Target, a DUF1492 domain-containing protein: MRFHWLKDYQELDEQILYLKWNLNKSKLELNRWVCGDLANVRIEKNSRTSSLEENIQKIENELELLIEQKEEMLLLIDSFSGIDNQIVKMKYVDQMSLEDIAESVGYSSSYVRQRHAEIRKTLNFLDEYEHRQADRLKKENEIDFYNSEKYKEQLSLF

Starting nanobody, numbered sequentially along the chain: QVQLQESGGGLVQAGDSLRLSCAASGRTFLLDAMGWFRQAPGKEREFVAASDYRTEYADSVKGRFTISRNNAKNTVYLQMNSLKPEDTAVYYCVASNFSARRLRERPNSTTYWGQGTQVTVSS

Here is the predicted structure of the unmutated complex.
């Protein structure tokens, strides 16, 4: 998972951006019913505002969970030190090419590629370790089932 | 990748107000929180305020300072009211992939810093 973590980080970040956009859209629509041009449409207002408020809360809950996951990955990046920390951050958070990273940090492309290969070996090791941990915890914990049901309910609203 | 440019600092009297601005440029789509730290002479940098989809304030400025954002301009503002001599510091704009809550706890290696703007509050 941490070797695929890089893909997961980008997809997680994109999902966070989508939920932020969707949250803003939902809040603007709610404002139309509460304060805006739809506020006087009496018959439909209470049903629409209750549904929108429920949807907004679900988006906010999902957003908080995804942001916490992203922050755990950023803390993992901080466990790398020196040039490796800079490479990991620039490659995976800033989405830079290894060539651009080398230019930015003032090292050869060959050196930066070497460090990146060592970083990937470390991430692969962590993926193998966490995969074994996840299999063990799956037998003792139903958090993944609860989260899956929560995400499925969220997706059905969009 | 991300550049931050502060403005609005200066010399004021106790009780006055100032408004700081900070504009982000570059790869701003990577940012979640923007905010402010400050460093008084001879002291460590300390958190002032930050905003993402919510706001966080240091206890020492709560009620006197207000953070706001214009996301379309990638700009954060700090309205500083009822300024006191102990507010004298260099104020640094920050931007981060961290949430405002996590930034309040501590910055990390994904935090971008501005050059700072001096705020001086005389009695």
């Amino acid at each position: 998972m941490r070797f695929h973590w890089l893909k997961d980080y980008q997809e997680l970040d994109e999902q966070i951006l989508y939920l932020k956009w969707n949250l803003n859209k939902s809040k603007l629509e709610l404002n139309r019913w509460v304060c805006g041009d739809l506020a006087n449409v009496r018959i439909e207002k209470n049903s629409r505002t209750s549904s929108l408020e429920e949807n907004i809360q679900k988006i906010e809950n999902e957003l908080e969970l995804l942001i916490e996951q992203k922050e755990e990955m950023l803390l993992l990046i901080d466990s790398f030190s020196g040039i490796d920390n800079q490479i990991v951050k620039m490659k995976y958070v800033d989405q830079m090419s290894l060539e651009d990273i080398a230019e930015s940090v003032g090292y050869s492309s060959s050196y930066v590629r070497q460090r990146h290969a060592e970083i990937r070996k470390t991430l692969n090791f962590l993926d193998e370790y966490e995969h074994r941990q996840a299999d063990r915890l799956k037998k003792e914990n139903e958090i993944d089932f609860y989260n899956s049901e929560k995400y499925k309910e969220q997706l059905s609203l969009f | 990748q991300v550049q931050l440019q502060e403005s609005g600092g200066g010399l004021v009297q106790a009780g006055d107000s100032l408004r700081l601005s900070c504009a982000a440029s570059g790869r701003t789509f990577l940012l979640d929180a923007m905010g402010w730290f400050r460093q008084a002479p001879g002291k460590e940098r300390e958190f002032v305020a930050a905003s993402d989809y919510r706001t966080e304030y240091a206890d020492s400025v709560k009620g006197r300072f207000t953070i706001s954002r214009n996301n379309a301009k990638n700009t954060v503002y700090l309205q500083m009211n009822s300024l006191k001599p102990e507010d004298t510091a260099v104020y640094y704009c920050v931007a981060s992939n961290f949430s405002a809550r996590r930034l309040r706890e501590r910055p990390n290696s994904t935090t971008y810093w501005g050059q700072g703007t001096q705020v001086t509050v005389s009695s």

All structures and binding effects described here come from computational prediction, not from laboratory measurement.

## Candidate 1

R27Y with S99T is predicted to bind more loosely than the starting design. In the binder's CDR1 loop, R27 hydrogen-bonds to the backbone of target D94, while S99 in CDR3 bonds to target E71 through both backbone and side chain. Threonine keeps a hydroxyl but adds a methyl group that may crowd this pairing. The variant has no reliable pose to confirm that, and the starting design stays.

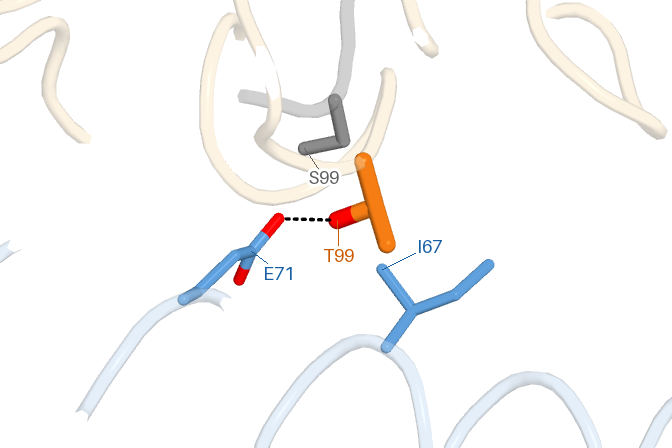
Binder S99T near target I67 and E71, with the old side chain gray, the new one orange and target residues blue. In every panel, a dashed line is a polar contact in that particular model; the description keeps to bonds found in a majority of the models.

## Candidate 2

The N97W, F98H variant is dropped, with weaker predicted binding. In CDR3, N97 hydrogen-bonds to target Y9 and touches L74, while binder F98 lies against target E71, L74 and L75. Tryptophan needs far more room than asparagine, and histidine is a more polar partner for leucines than phenylalanine, so either could be responsible.

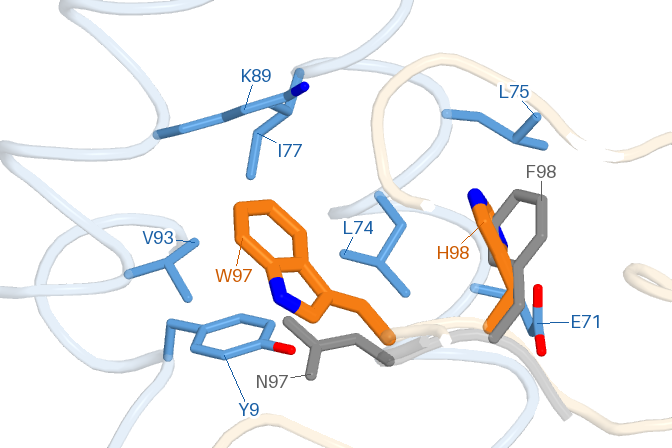
N97W and F98H with target Y9, E71, L74 and L75.

## Candidate 3

Predicted affinity for the L30I, D52S, N108G, T110N variant goes down. Binder L30 rests on target D94 and binder T110 on target K89, while the other two positions make little contact. Glycine might make CDR3 more flexible, but the new pose is uncertain and the contacts do not explain the loss.

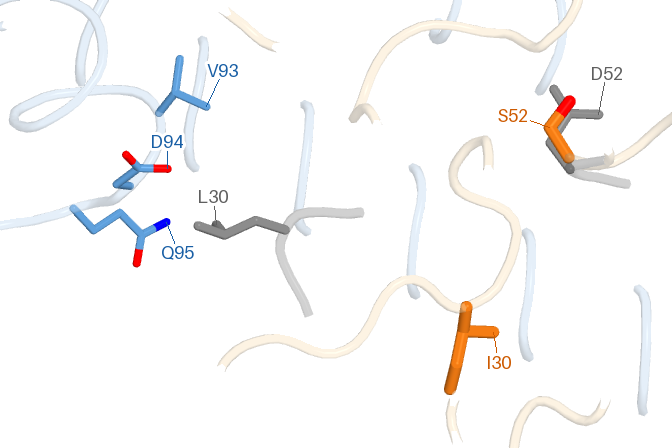
L30I and D52S, laid onto the earlier pose, with target V93, D94 and Q95.

## Candidate 4

The computed binding call for S99Y with Y112N is a loss. Binder Y112 in CDR3 only grazes target D94, so suspicion falls on position 99, where a large ring replaces the serine bonded to target E71. This remains an inference, since the variant cannot be placed confidently.

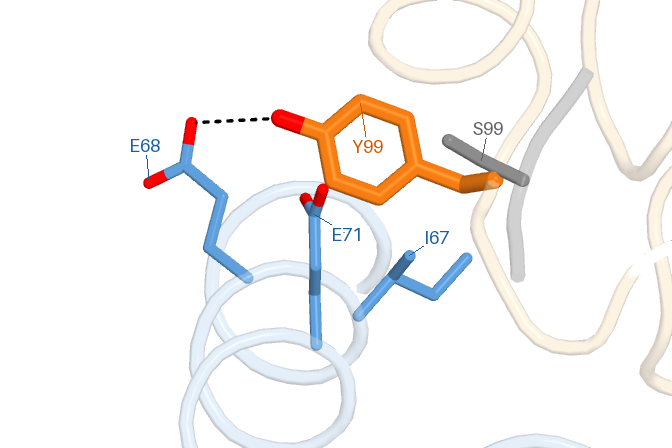
S99Y with target I67, E68 and E71.

## Candidate 5

The prediction flags D32E, R101Y and Y112F as probably looser than the best design so far. Binder D32 in CDR1 forms salt bridges with target K20 and K70, and binder R101 in CDR3 forms one with target E68. Glutamate carries the negative charge farther out, tyrosine removes the positive one, and phenylalanine strips a peripheral hydroxyl. Their effects cannot be separated.

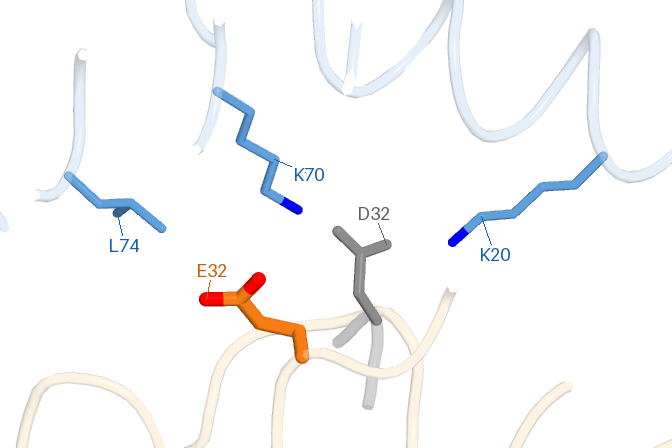
D32E with target K20, K70 and L74.

## Candidate 6

The S99H, N108Q, S109T variant is modelled to bind worse and is set aside. All three mutations enlarge CDR3 side chains. N108 hardly meets the target, but S99 bonds to target E71, and binder S109 to target D78 and K89. Extra bulk may disturb these hydrogen bonds, though no dependable pose shows how.

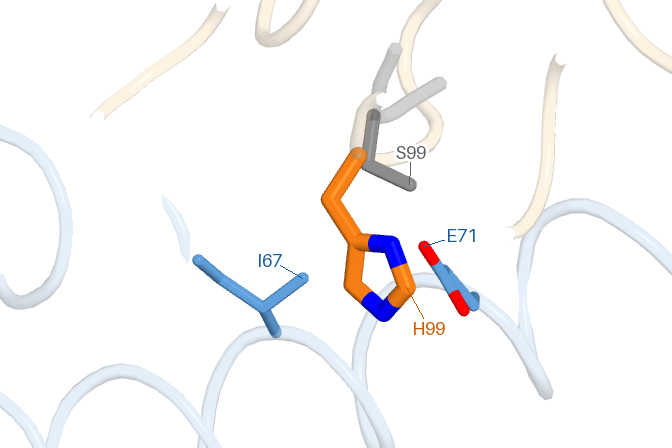
S99H with target I67 and E71.

## Candidate 7

Predicted affinity for the L30G, L31S, D32S, Y57I variant goes up, and all four mutations carry forward. Binder position 30 trades its contact with target D94 for a backbone hydrogen bond to target K20. Where L31 had no steady partner, S31 hydrogen-bonds to target D13, nestles against I16 and L17, and bonds through its backbone to K20 and K70. Binder S32 replaces two salt bridges with a hydrogen bond to target K70, while position 57 in CDR2 still has no steady contact.

Elsewhere, binder R27 switches to a salt bridge with target D94, and binder Y53 and N97 gain contacts with target K20 and K70, respectively. Smaller side chains plausibly let CDR1 settle against the target's helices, though no single mutation can take the credit.

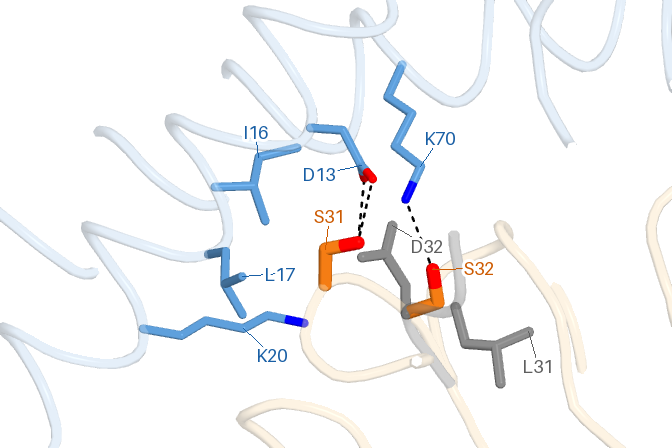
L31S and D32S with target D13, I16, L17, K20 and K70, the old binder laid onto the new pose.

## Candidate 8

The computed call for S31D with F98V is a large loss against the best design so far. Aspartate puts a negative charge where serine bonded to target D13, itself negative. Valine offers less surface than phenylalanine for covering target L74 and L75. Both are plausible costs, but the new contacts are unresolved.

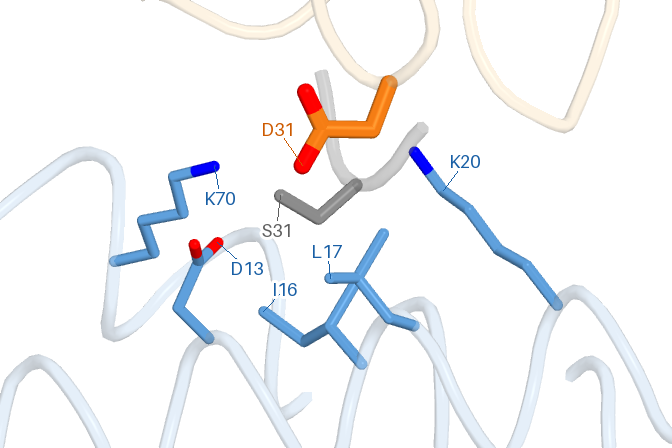
S31D with target D13, L17, K20 and K70.

## Candidate 9

Y53Q with N97Y is predicted to be looser than the best design so far. Binder Y53 in CDR2 lies across target K20, L23, L63 and I67, a largely hydrophobic patch that should suit a ring better than polar glutamine. Tyrosine may also be too large where binder N97 meets target K70 and L74.

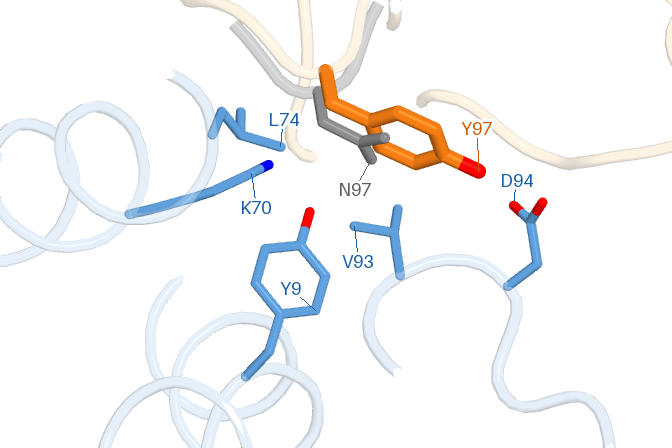
N97Y with target Y9, K70 and L74.

## Candidate 10

The Y53F, S99R, Y112D variant is dropped, with far weaker predicted binding. Phenylalanine keeps the ring at 53, while aspartate removes the one now resting on target K89. Arginine looks attractive opposite target E71, but its length may prevent the close bonds that serine makes. No trustworthy pose distinguishes these effects.

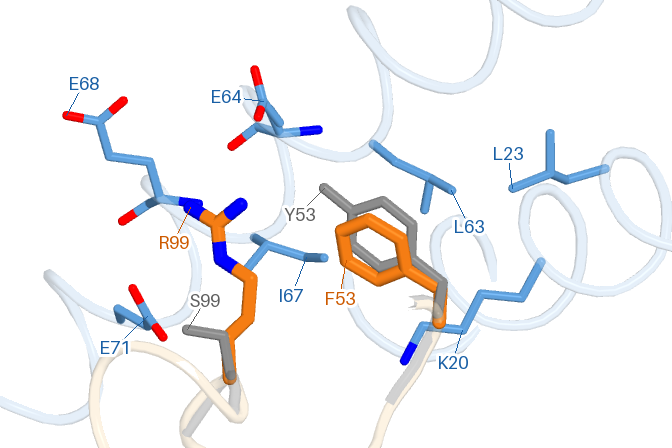
Y53F and S99R, laid onto the earlier pose, with target L23, L63, I67 and E71.

## Candidate 11

Predicted affinity for the S31T, S32T, R54N variant falls sharply. The two serines bond to target D13, K20 and K70, and threonine's branch may fit poorly at the closely surrounded position 31. Asparagine also removes the CDR2 charge that pairs with target E64. With the pose unsettled, either explanation is tentative.

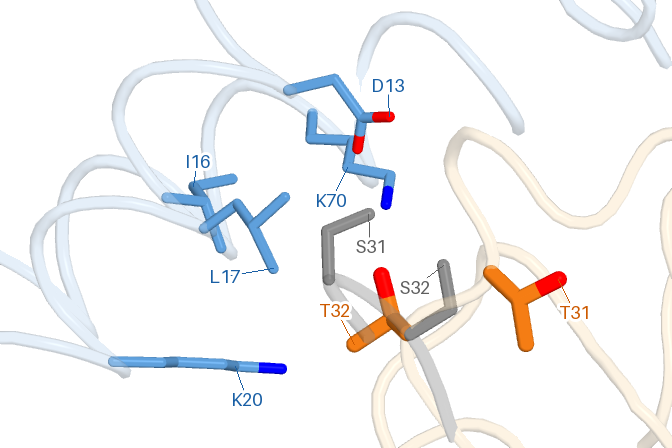
S31T and S32T, laid onto the earlier pose, with target D13, K20 and K70.

## Candidate 12

The modelled binding call for S32R, Y53G and R54Y is a loss. Arginine brings positive charge to a position that bonded to target K70, glycine removes the ring covering target L23, L63 and I67, and tyrosine cannot form the salt bridge with target E64. Any of these could contribute.

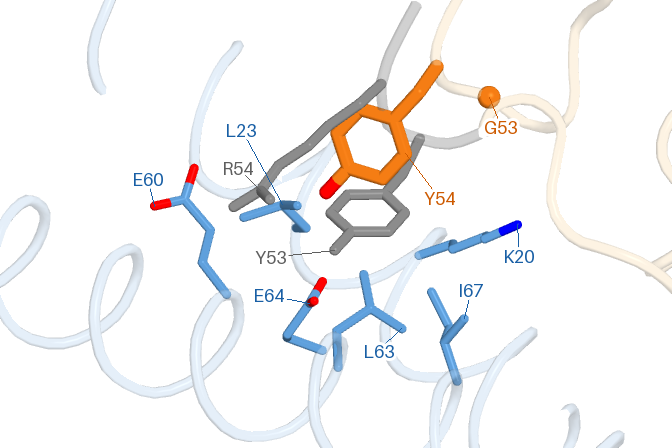
Y53G and R54Y with target L23, L63, E64 and I67.

## Candidate 13

The prediction flags G30L, F98Y and S109Y as probably tighter than the best design so far, and all three are kept. Binder L30 retains the backbone bond to target K20 and adds contact with target L17. Binder Y98 preserves the ring's packing against target E71, L74 and L75, while adding hydrogen bonds to target D78 and the backbone of both leucines. Binder Y109 gives up bonds to target D78 and K89 to lean on L75.

Tyrosine seems suited to position 98 because its ring covers a greasy patch while its hydroxyl reaches polar partners, although its contribution is not isolated.

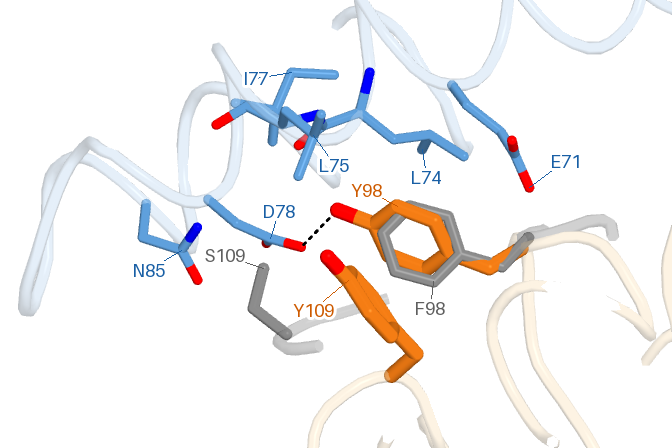
F98Y and S109Y with target E71, L74, L75 and D78.

## Candidate 14

The D52Y, Y53H, S99D variant is expected to bind far worse and is discarded. In CDR2, tyrosine removes a negative charge at the edge of target K20, and histidine makes the ring on the hydrophobic patch more polar. Aspartate at 99 may repel target E71, though the variant has no convincing pose.

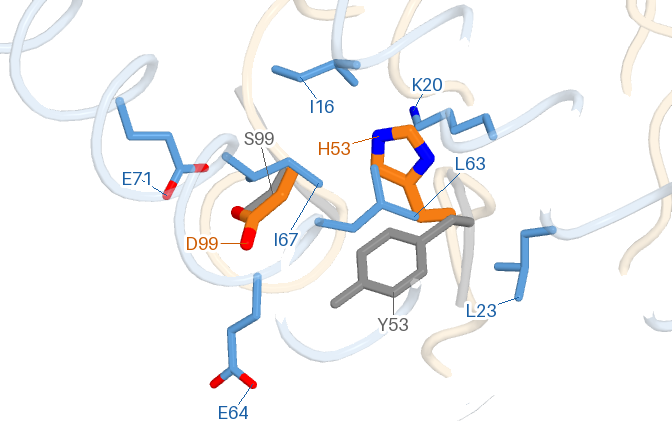
Y53H and S99D, laid onto the earlier pose, with target K20, L23, I67 and E71.

## Candidate 15

Predicted affinity for the L30G, S32Y variant goes up, making it the best design so far. Glycine loses the contact with target L17 but keeps the backbone bond to target K20. Binder S32 only brushed target K20 and K70 by this stage, and Y32 has no steady partner. Binder Y53 exchanges target K20 for E60, and binder S31 loses one hydrogen bond to target K70. These changes do not readily explain the gain.

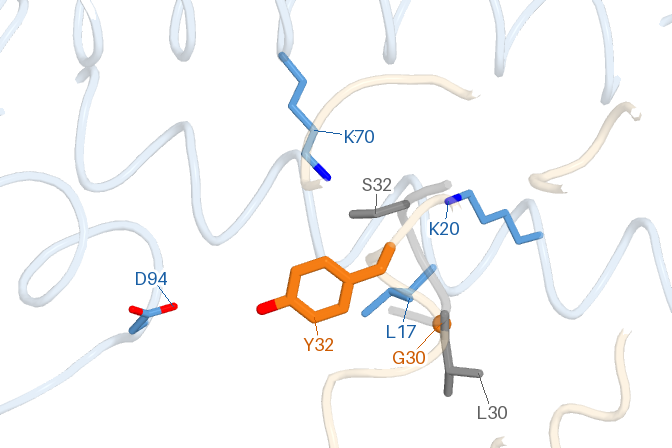
L30G and S32Y with target L17, K20, K70 and D94.

## Candidate 16

The computed call for S31E with R101N is a loss. Binder position 101 has no steady contact before or after, which points toward position 31. Glutamate touches target L17, but loses serine's bonds to target D13 and K70 and places its negative charge close to D13, where repulsion is likely. Binder Y53 also loses contact with target E60.

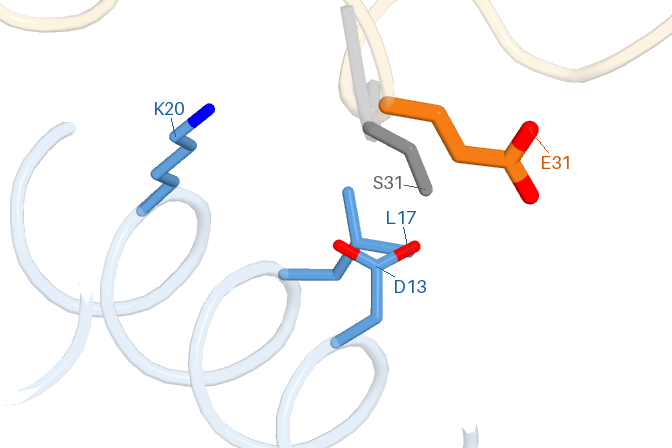
S31E with target D13, L17 and K20.

## Candidate 17

S31W, N97Y and R101Q together are predicted to bind far more loosely than the best design so far. The pose shifts, with W31 lying against target L74 and D78 instead of bonding to D13 and K70. Binder Y97 keeps contact with target L74 and bonds to K70, while binder Q101 remains unengaged. Binder G30 and Y53 lose their contacts with target K20 and E60, respectively. The larger rings may push CDR1 out of its seat.

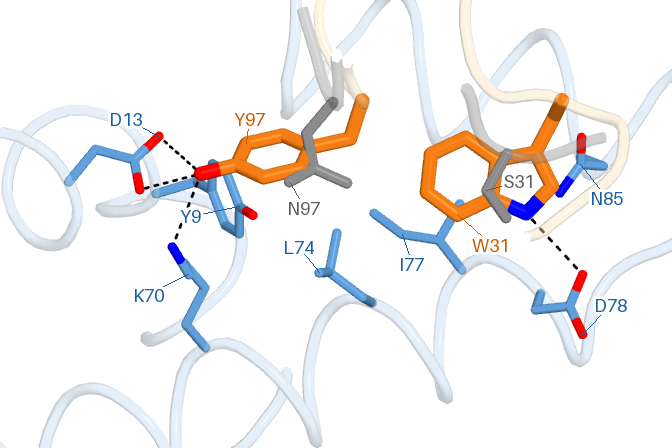
S31W and N97Y with target D13, K70, L74 and D78, the old binder laid onto the new pose.

## What the predictions favor

The overall best design is candidate 15: QVQLQESGGGLVQAGDSLRLSCAASGRTFGSYAMGWFRQAPGKEREFVAASDYRTEIADSVKGRFTISRNNAKNTVYLQMNSLKPEDTAVYYCVASNYSARRLRERPNYTTYWGQGTQVTVSS

It carries L30G, L31S, D32Y, Y57I, F98Y and S109Y. Its predicted binding is far better than that of the start, with moderate confidence in the modelled interface.

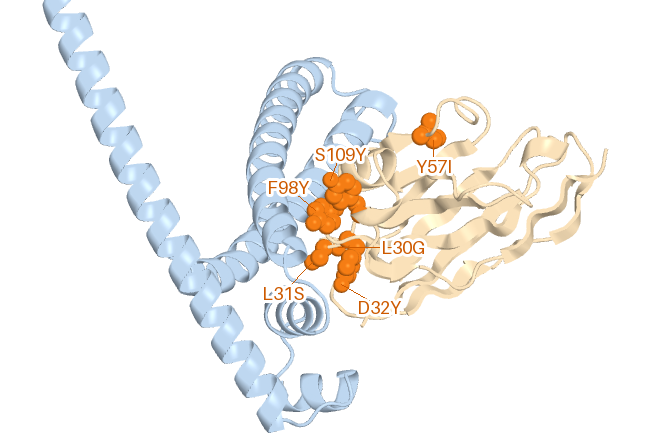
The final complex, with the target pale blue, the binder pale orange and side chains that differ from the start as orange spheres.

The predictions favor small polar residues facing the target's acidic side chains. Binder S31 bonds to target D13 and K70, and binder S99 to target E71. Nearby, the backbone at position 30 bonds to target K20 with either glycine or leucine. Salt bridges from binder D52 to target K20 and from binder R102 to target E71 complete these polar contacts.

Aromatic rings are favored on the two hydrophobic patches. Binder Y53 covers target L23, L63 and I67, while binder Y98 covers target L74 and L75 and reaches D78, with the binder's compact N97 alongside.

The predictions argue against acidic or larger residues at 31 and 99, large rings at 97, replacing tyrosine at 53, and histidine or valine at 98. Because every candidate combines mutations, these preferences are inferred from recurring patterns.